# Notebook: a three-helix face against an SCP2 domain

## The target and its site

The target is an SCP2 domain-containing protein from Chloroflexota, and the chain used here may be only one domain of it. The SCP2 fold is best known from sterol carrier proteins, which bind lipids.

Target sequence: MPIYQSDSQLYASFQELFGIIERHDPKASDALLKASLAITFVCSAPAAAITINARKAPVQLLYGATNLQPTIEVGLTADTLHCLLLGEMRLSKAIGADLVTLKGPVWKTMSLADLFHYAQQFYPGVLQAHGLPTTCPGLSRE

The binder is an 84-residue minibinder built from four helices.

Starting binder sequence: NNNKRKMTYKEIREEIERDREVFANLSPEKKDRMFTALMKQVDLLDELDELARQGKTGSKEYKDTKRRHKAQQIKSFDLWDEFR

The site on the target is mostly helical. Its greasy residues include Leu91, Ile95, Leu102, Trp107 and Met110, and charged ones sit among them: Lys34, Arg90, Asp98, Lys108 and Asp114. In the starting design, helix 1 of the binder lies against Trp107 and Lys108, helices 2 and 3 reach Met110, and helix 4 runs along Leu91, Ser92 and Ile95. Every complex here is a computed model, and every binding outcome is a prediction drawn from such models, not a measurement.

## Helices 1 and 3, near Trp107 and Met110

Trial 1 makes the substitution E15D in helix 1 of the binder. What happens to predicted binding with E15D is that it stays about put, so the starting design remains the parent. Glu15 packs against the target's Trp107 and Lys108 and forms a salt bridge with Lys108. Asp15 loses the packing but keeps the salt bridge. The shorter acid still carries the negative charge that suits Lys108, which may be why little changes.

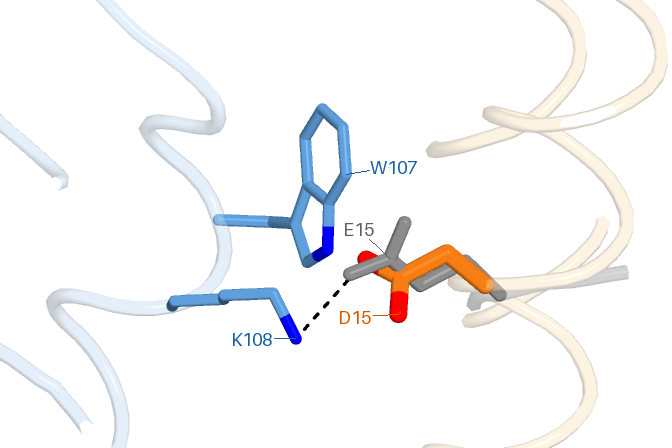
E15D beside the target's Trp107 and Lys108, with the old side chain gray, the new one orange and the target's residues blue. In every panel, a dashed line is a polar contact in that particular model; the description keeps to bonds found in a majority of the models.

Trial 2 makes the substitution F35L in helix 3. Here's my read on F35L: probably a loss in affinity, by the model's prediction, and the parent stays. Phe35 packs on the target's Met110, while Leu35 has no lasting contact with the target. The smaller side chain, without an aromatic ring, probably offers Met110 too little surface. Val22 of the binder picks up Met110 and Ser111, but that does not make up the difference.

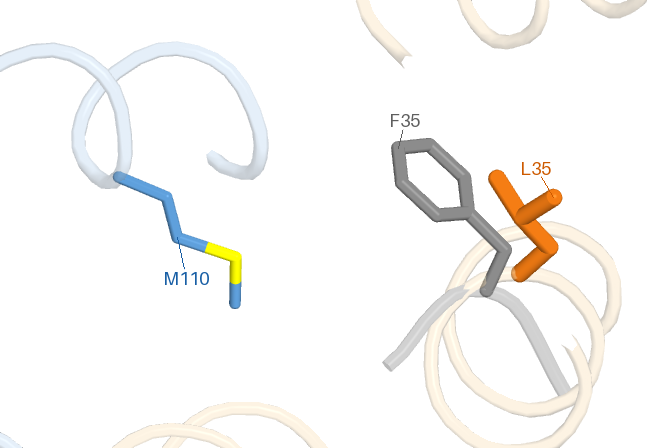
F35L in helix 3 of the binder, with the target's Met110.

## Phe77 and its neighbors

Trial 3 pairs the substitutions F23W in helix 2 and F77Y in helix 4. As for F23W with F77Y, the binder is predicted to end up binding much worse, and the parent is kept. Phe23 packs on the target's Met110 and Ser111; Phe77 packs on Leu91, Ser92, Ile95 and Leu102. With both replaced, the model no longer settles on a placement it can trust, so no new contacts can be read. Tyr77 would bring a hydroxyl group to a largely greasy patch, which may be part of the cost, but the pair cannot be split here.

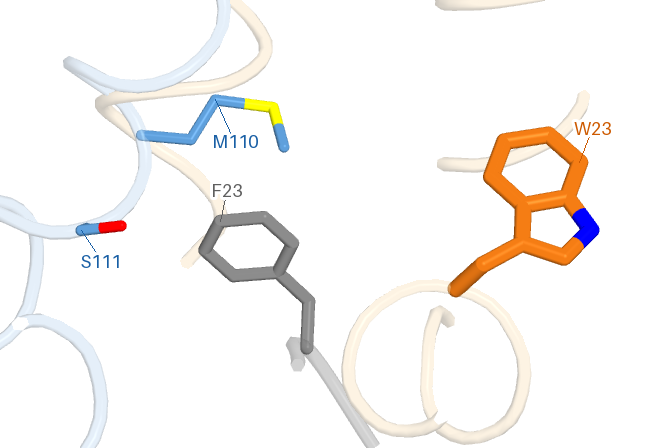
F23W, with the variant laid onto the earlier design's pose, near the target's Met110 and Ser111.

Trial 4 makes the substitution F77Q in helix 4. What F77Q produces, where the target is concerned, is much weaker predicted binding, so the parent does not change. Phe77 is the residue that packs on Leu91, Ser92, Ile95 and Leu102. With Gln77 the modelled placement is again unreliable. A polar amide is probably a poor substitute for an aromatic ring among these greasy side chains.

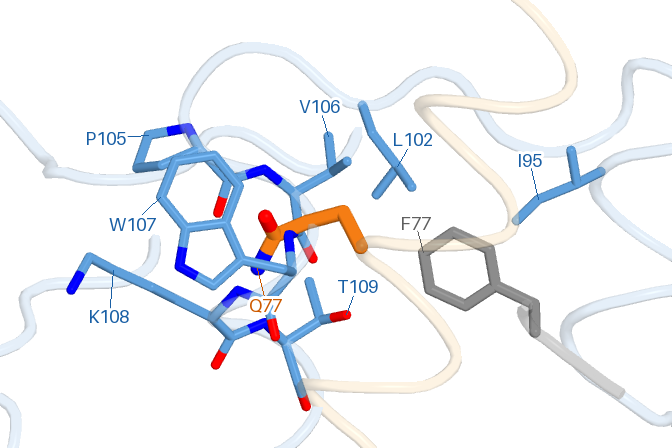
F77Q, with the variant laid onto the earlier design's pose, near target residues including Ile95, Leu102, Trp107 and Thr109.

Trial 5 pairs the substitutions M7K in the N-terminal loop and I74A in helix 4. Field "binding_change" for M7K with I74A, as predicted: large decrease. The parent stands. Met7 has no lasting contact with the target, whereas Ile74 packs on Gly96. The variant yields no dependable pose. Both substitutions remove hydrophobic side chain, which may be what hurts, but nothing here says which one matters more.

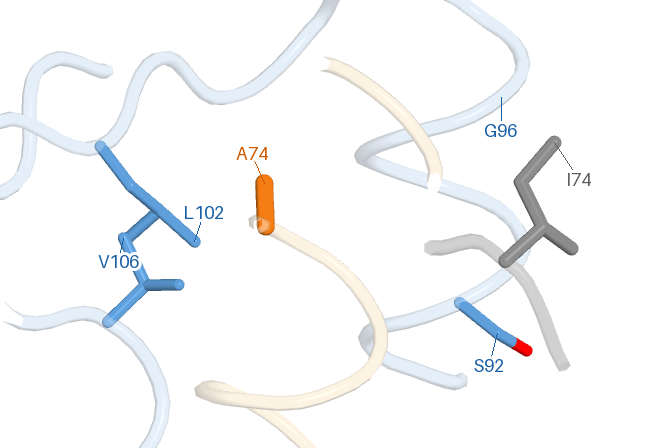
I74A, with the variant laid onto the earlier design's pose, near the target's Ser92, Gly96, Leu102 and Val106.

Trial 6 pairs the substitutions E15D in helix 1 and F77Q in helix 4. Against the running best, E15D with F77Q is predicted to leave the binder a much poorer one, and the parent is retained. Glu15 serves Trp107 and Lys108, and Phe77 serves the Leu91 to Leu102 patch. The pose is not reliable enough to read new contacts. Both substitutions have been seen alone: E15D changes little and F77Q is very costly, so the loss of the aromatic ring at 77 is enough to explain this result.

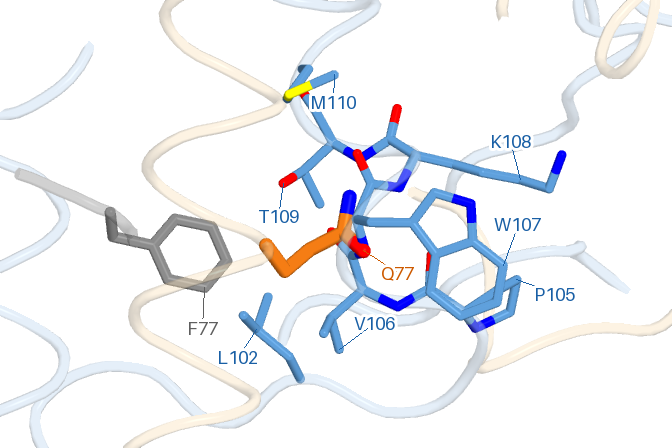
F77Q, with the variant laid onto the earlier design's pose, near target residues including Leu102, Val106, Trp107 and Met110.

Trial 7 pairs the substitutions K4R in the N-terminal loop and D78Q in helix 4. What happens to predicted binding with K4R and D78Q is that it goes down sharply, leaving the parent in place. Lys4 only grazes the target's Gln69. Asp78 does far more: it forms a salt bridge with Arg90, a hydrogen bond to Arg90 through its own backbone, and a hydrogen bond to Ser92, which it also packs against. No trustworthy pose emerges for the variant. Gln78 has no negative charge to offer Arg90, a likely reason for the loss, though the two substitutions arrive together.

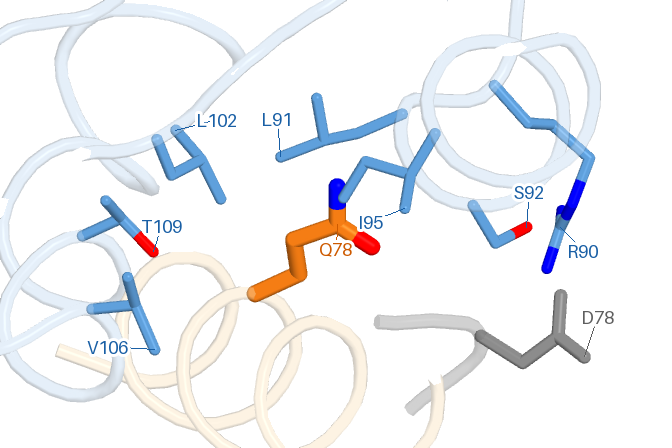
D78Q, with the variant laid onto the earlier design's pose, near target residues including Arg90, Leu91, Ser92 and Ile95.

## The N-terminal loop, helix 3 and helix 1

Trial 8 makes the substitution K4R in the N-terminal loop. Here's my read on K4R: probably no real difference in predicted affinity, and the parent carries on. Lys4 and Arg4 both graze Gln69 and do little else; elsewhere, Val22 gains packing on the target's Ala35. The positive charge is kept at a spot that hardly meets the target, which fits the flat result. It also points to D78Q as the main source of the loss in the preceding pair.

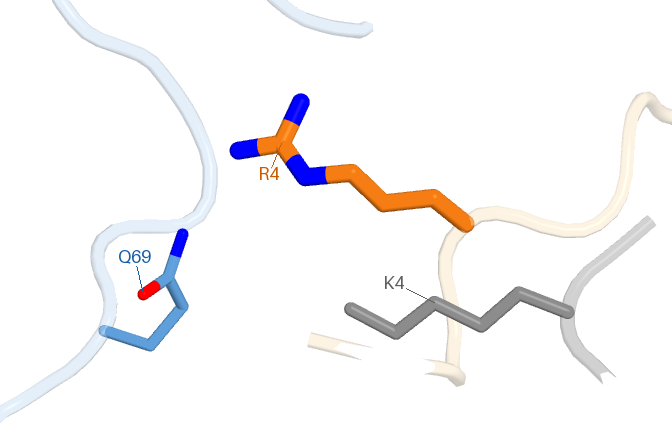
K4R, with the old binder laid onto the new pose, beside the target's Gln69.

Trial 9 makes the substitution M34P in helix 3. As for M34P, the binder is predicted to end up binding much worse, and the parent is unchanged. Met34 packs on the target's Met110. With Pro34 there is no pose to rely on. Proline tends to disrupt helices, so the damage probably reaches beyond the one lost contact to the helix itself.

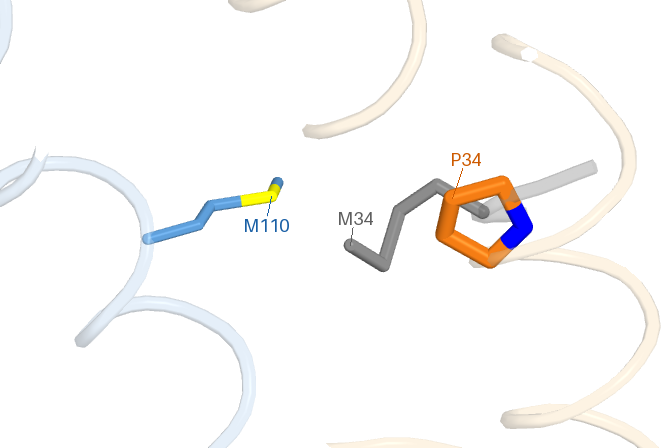
M34P in helix 3 of the binder, with the target's Met110.

Trial 10 makes the substitution I12Q in helix 1. What I12Q produces, where the target is concerned, is much weaker predicted binding, so the parent holds. Ile12 packs on Trp107 of the target. Gln12 leaves the model without a convincing placement. Exchanging a greasy side chain for a polar one against a large aromatic residue is the likely problem.

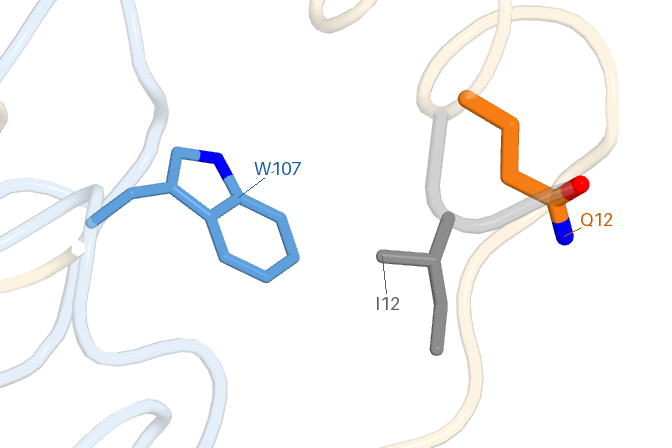
I12Q, with the variant laid onto the earlier design's pose, beside the target's Trp107.

## Along helix 4

Trial 11 pairs the substitutions F77S and W80S, both in helix 4. Field "binding_change" for F77S with W80S, as predicted: large decrease. The parent remains. Phe77 packs on Leu91, Ser92, Ile95 and Leu102. Trp80 packs on Leu91, Met110, Leu112, Ala113 and Phe116, and its side chain hydrogen-bonds to the backbone of Thr109. No pose can be trusted afterward. Two small polar serines probably leave much of this greasy surface unfilled, but the share owed to W80S is unknown.

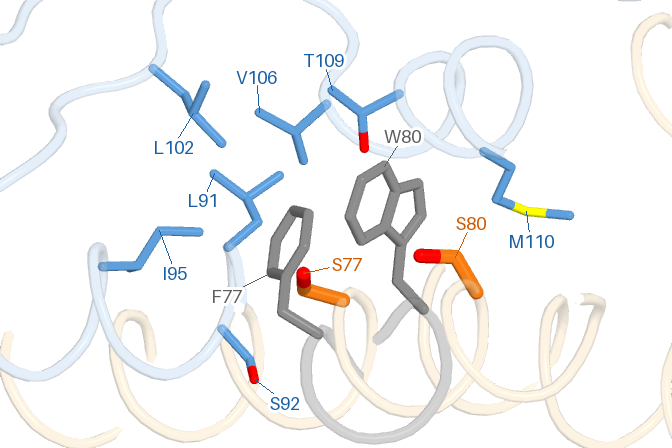
F77S and W80S in helix 4, near target residues including Leu91, Ile95, Leu102 and Met110.

Trial 12 makes the substitution D81Q in helix 4. Against the running best, D81Q is predicted to leave the binder a poorer one, and the parent is kept. The side chain of Asp81 hydrogen-bonds to Ser92 and to the backbone of Leu91 and Ser92, and it packs on Arg90 and Leu91. Gln81 merely brushes Arg90 and Ser92. Losing both the hydrogen bonds and a negative charge near Arg90 plausibly accounts for the drop.

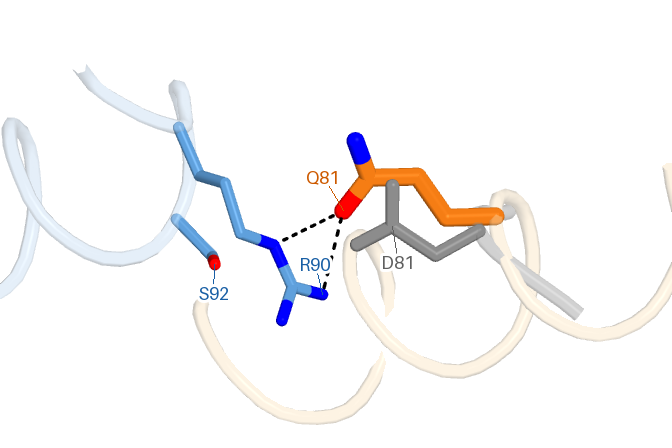
D81Q, with the old binder laid onto the new pose, near the target's Arg90 and Ser92.

Trial 13 makes the substitution K70Y in helix 4. What happens to predicted binding with K70Y is that it stays about put, and the parent does not move. Lys70 packs on Ile95 and forms a salt bridge with Asp98. Tyr70 gives up both and only skims Gly96. That the outcome holds suggests this salt bridge contributes little to the prediction, even though it pairs opposite charges.

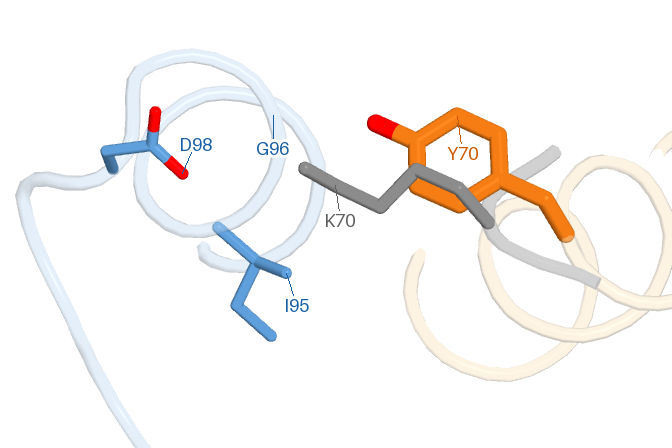
K70Y in helix 4, near the target's Ile95, Gly96 and Asp98.

## The end of helix 4 and the turn after helix 1

Trial 14 makes the substitution F83L near the end of helix 4. Here's my read on F83L: probably a gain in affinity, as predicted, and this variant becomes the new parent. Neither Phe83 nor Leu83 has a lasting contact with the target, yet the whole pose shifts. Leu38 and Gln41 now pack on Val106, and Lys70 hydrogen-bonds to the backbone of Gly96. In exchange, Glu15 loses its salt bridge with Lys108, and Phe23 loses Met110 and Ser111. The gain seems to be indirect, and the contacts do not show how a leucine at 83 brings it about.

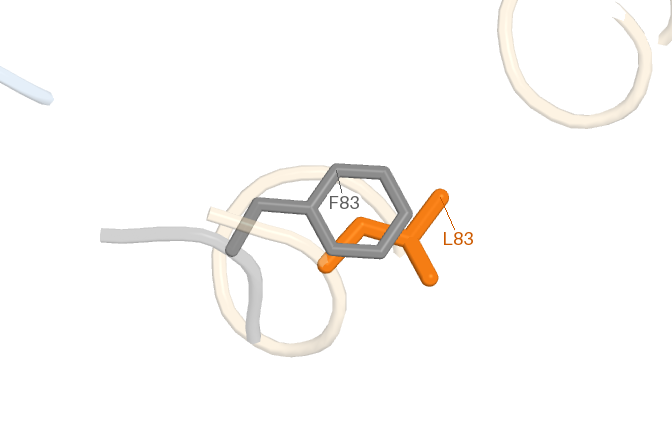
F83L, with the old binder laid onto the new pose; no target residue is close enough to be drawn.

Trial 15 pairs the substitutions R20F, in the loop after helix 1, and W80H, in helix 4. As for R20F with W80H, the binder is predicted to end up binding much better, and it takes over as the parent. Arg20 has no lasting target contact, while Phe20 packs on Ala35 and Lys108. In the shifted pose Trp80 packs on Met110 and Asp114 and hydrogen-bonds to Asp114; His80 keeps the Met110 packing and the hydrogen bond. Glu15 also regains its salt bridge with Lys108. The new hydrophobic contact from Phe20 is a plausible contributor, but the two substitutions are never separated.

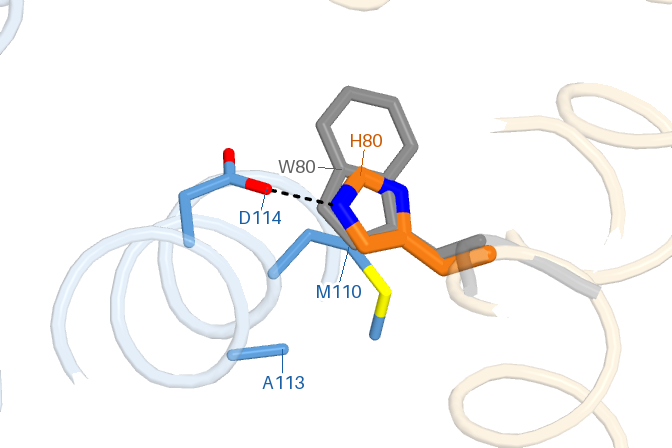
W80H in helix 4, near the target's Met110, Ala113 and Asp114.

Trial 16 makes the substitution I74V in helix 4. What I74V produces, where the target is concerned, is nearly unaltered predicted binding, so the parent stays. Ile74 packs on Ile95 and Gly96; Val74 keeps Ile95 only. Two salt bridges elsewhere, Glu21 with Lys34 and Asp81 with Arg90, also drop out. Valine is only slightly smaller and just as greasy, which probably lets it stand in.

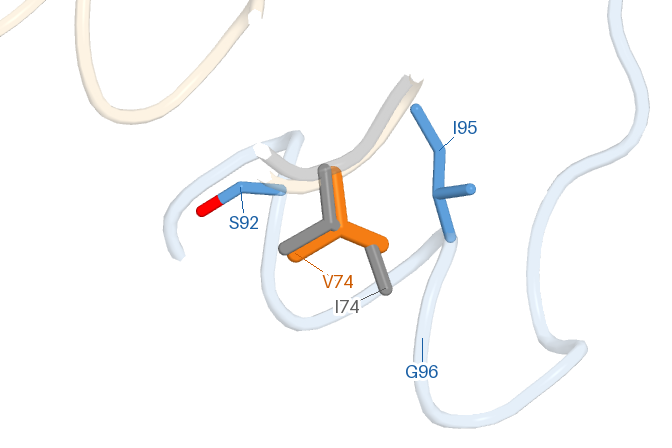
I74V in helix 4, near the target's Ser92, Ile95 and Gly96.

Trial 17 pairs the substitutions K70Q in helix 4 and R84Q at the C-terminal end. Field "binding_change" for K70Q with R84Q, as predicted: essentially none. The parent is kept. Lys70 packs on Ile95 and Gly96, hydrogen-bonds to the backbone of Gly96 and forms a salt bridge with Asp98. Gln70 hydrogen-bonds to Asp98 and to the backbone of Ile95. Arg84 loses its salt bridge with Asp114 and its packing on His117, and Gln84 puts nothing lasting in their place. The new polar contacts at 70 may offset some of the loss, though the pair hides each one's share.

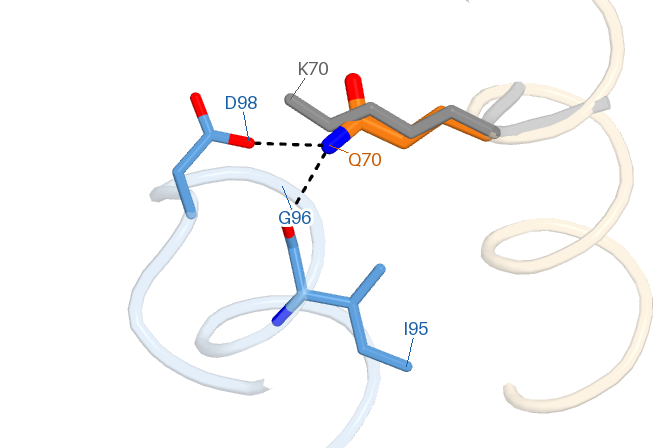
K70Q in helix 4, near the target's Ile95, Gly96 and Asp98.

## The complex as a whole

The best design overall is the parent from trial 15, which carries F83L, R20F and W80H. It is predicted to bind far better than the starting design, and its modelled interface is confident.

Final binder sequence: NNNKRKMTYKEIREEIERDFEVFANLSPEKKDRMFTALMKQVDLLDELDELARQGKTGSKEYKDTKRRHKAQQIKSFDLHDELR

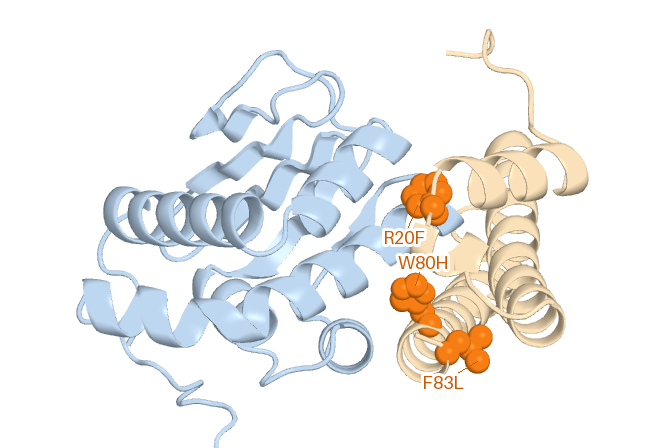
The whole final complex, target pale blue and binder pale orange, with the side chains that differ from the start shown as orange spheres.

## What this target wants from a binder

The predictions favor a greasy core with acids beside it. Position 77 stands out: phenylalanine reaches Leu91, Ile95, Leu102 and, in the final model, Met110, and every variant that replaces it is predicted to be far worse. Isoleucine at 12 suits Trp107, and phenylalanine at 35 is favored over leucine. Position 74 tolerates valine; alanine appears only in a failed pair, so its own cost is uncertain.

Acids suit the positive residues. Aspartate at 81 is favored over glutamine near Arg90, and aspartate at 78 probably matters too, since its partner substitution K4R is nearly neutral alone. At 15, glutamate and aspartate do about equally well near Lys108.

Position 70 is forgiving, with lysine and tyrosine predicted nearly equal and glutamine harmless when paired with R84Q. Phenylalanine at 20 and histidine at 80 come with a large predicted gain, but only as a pair. Leucine at 83 helps without touching the target, a reminder that a residue outside the interface can still shift the pose.

The predictions speak against polar side chains at 12 and 77, and against proline at 34 within helix 3.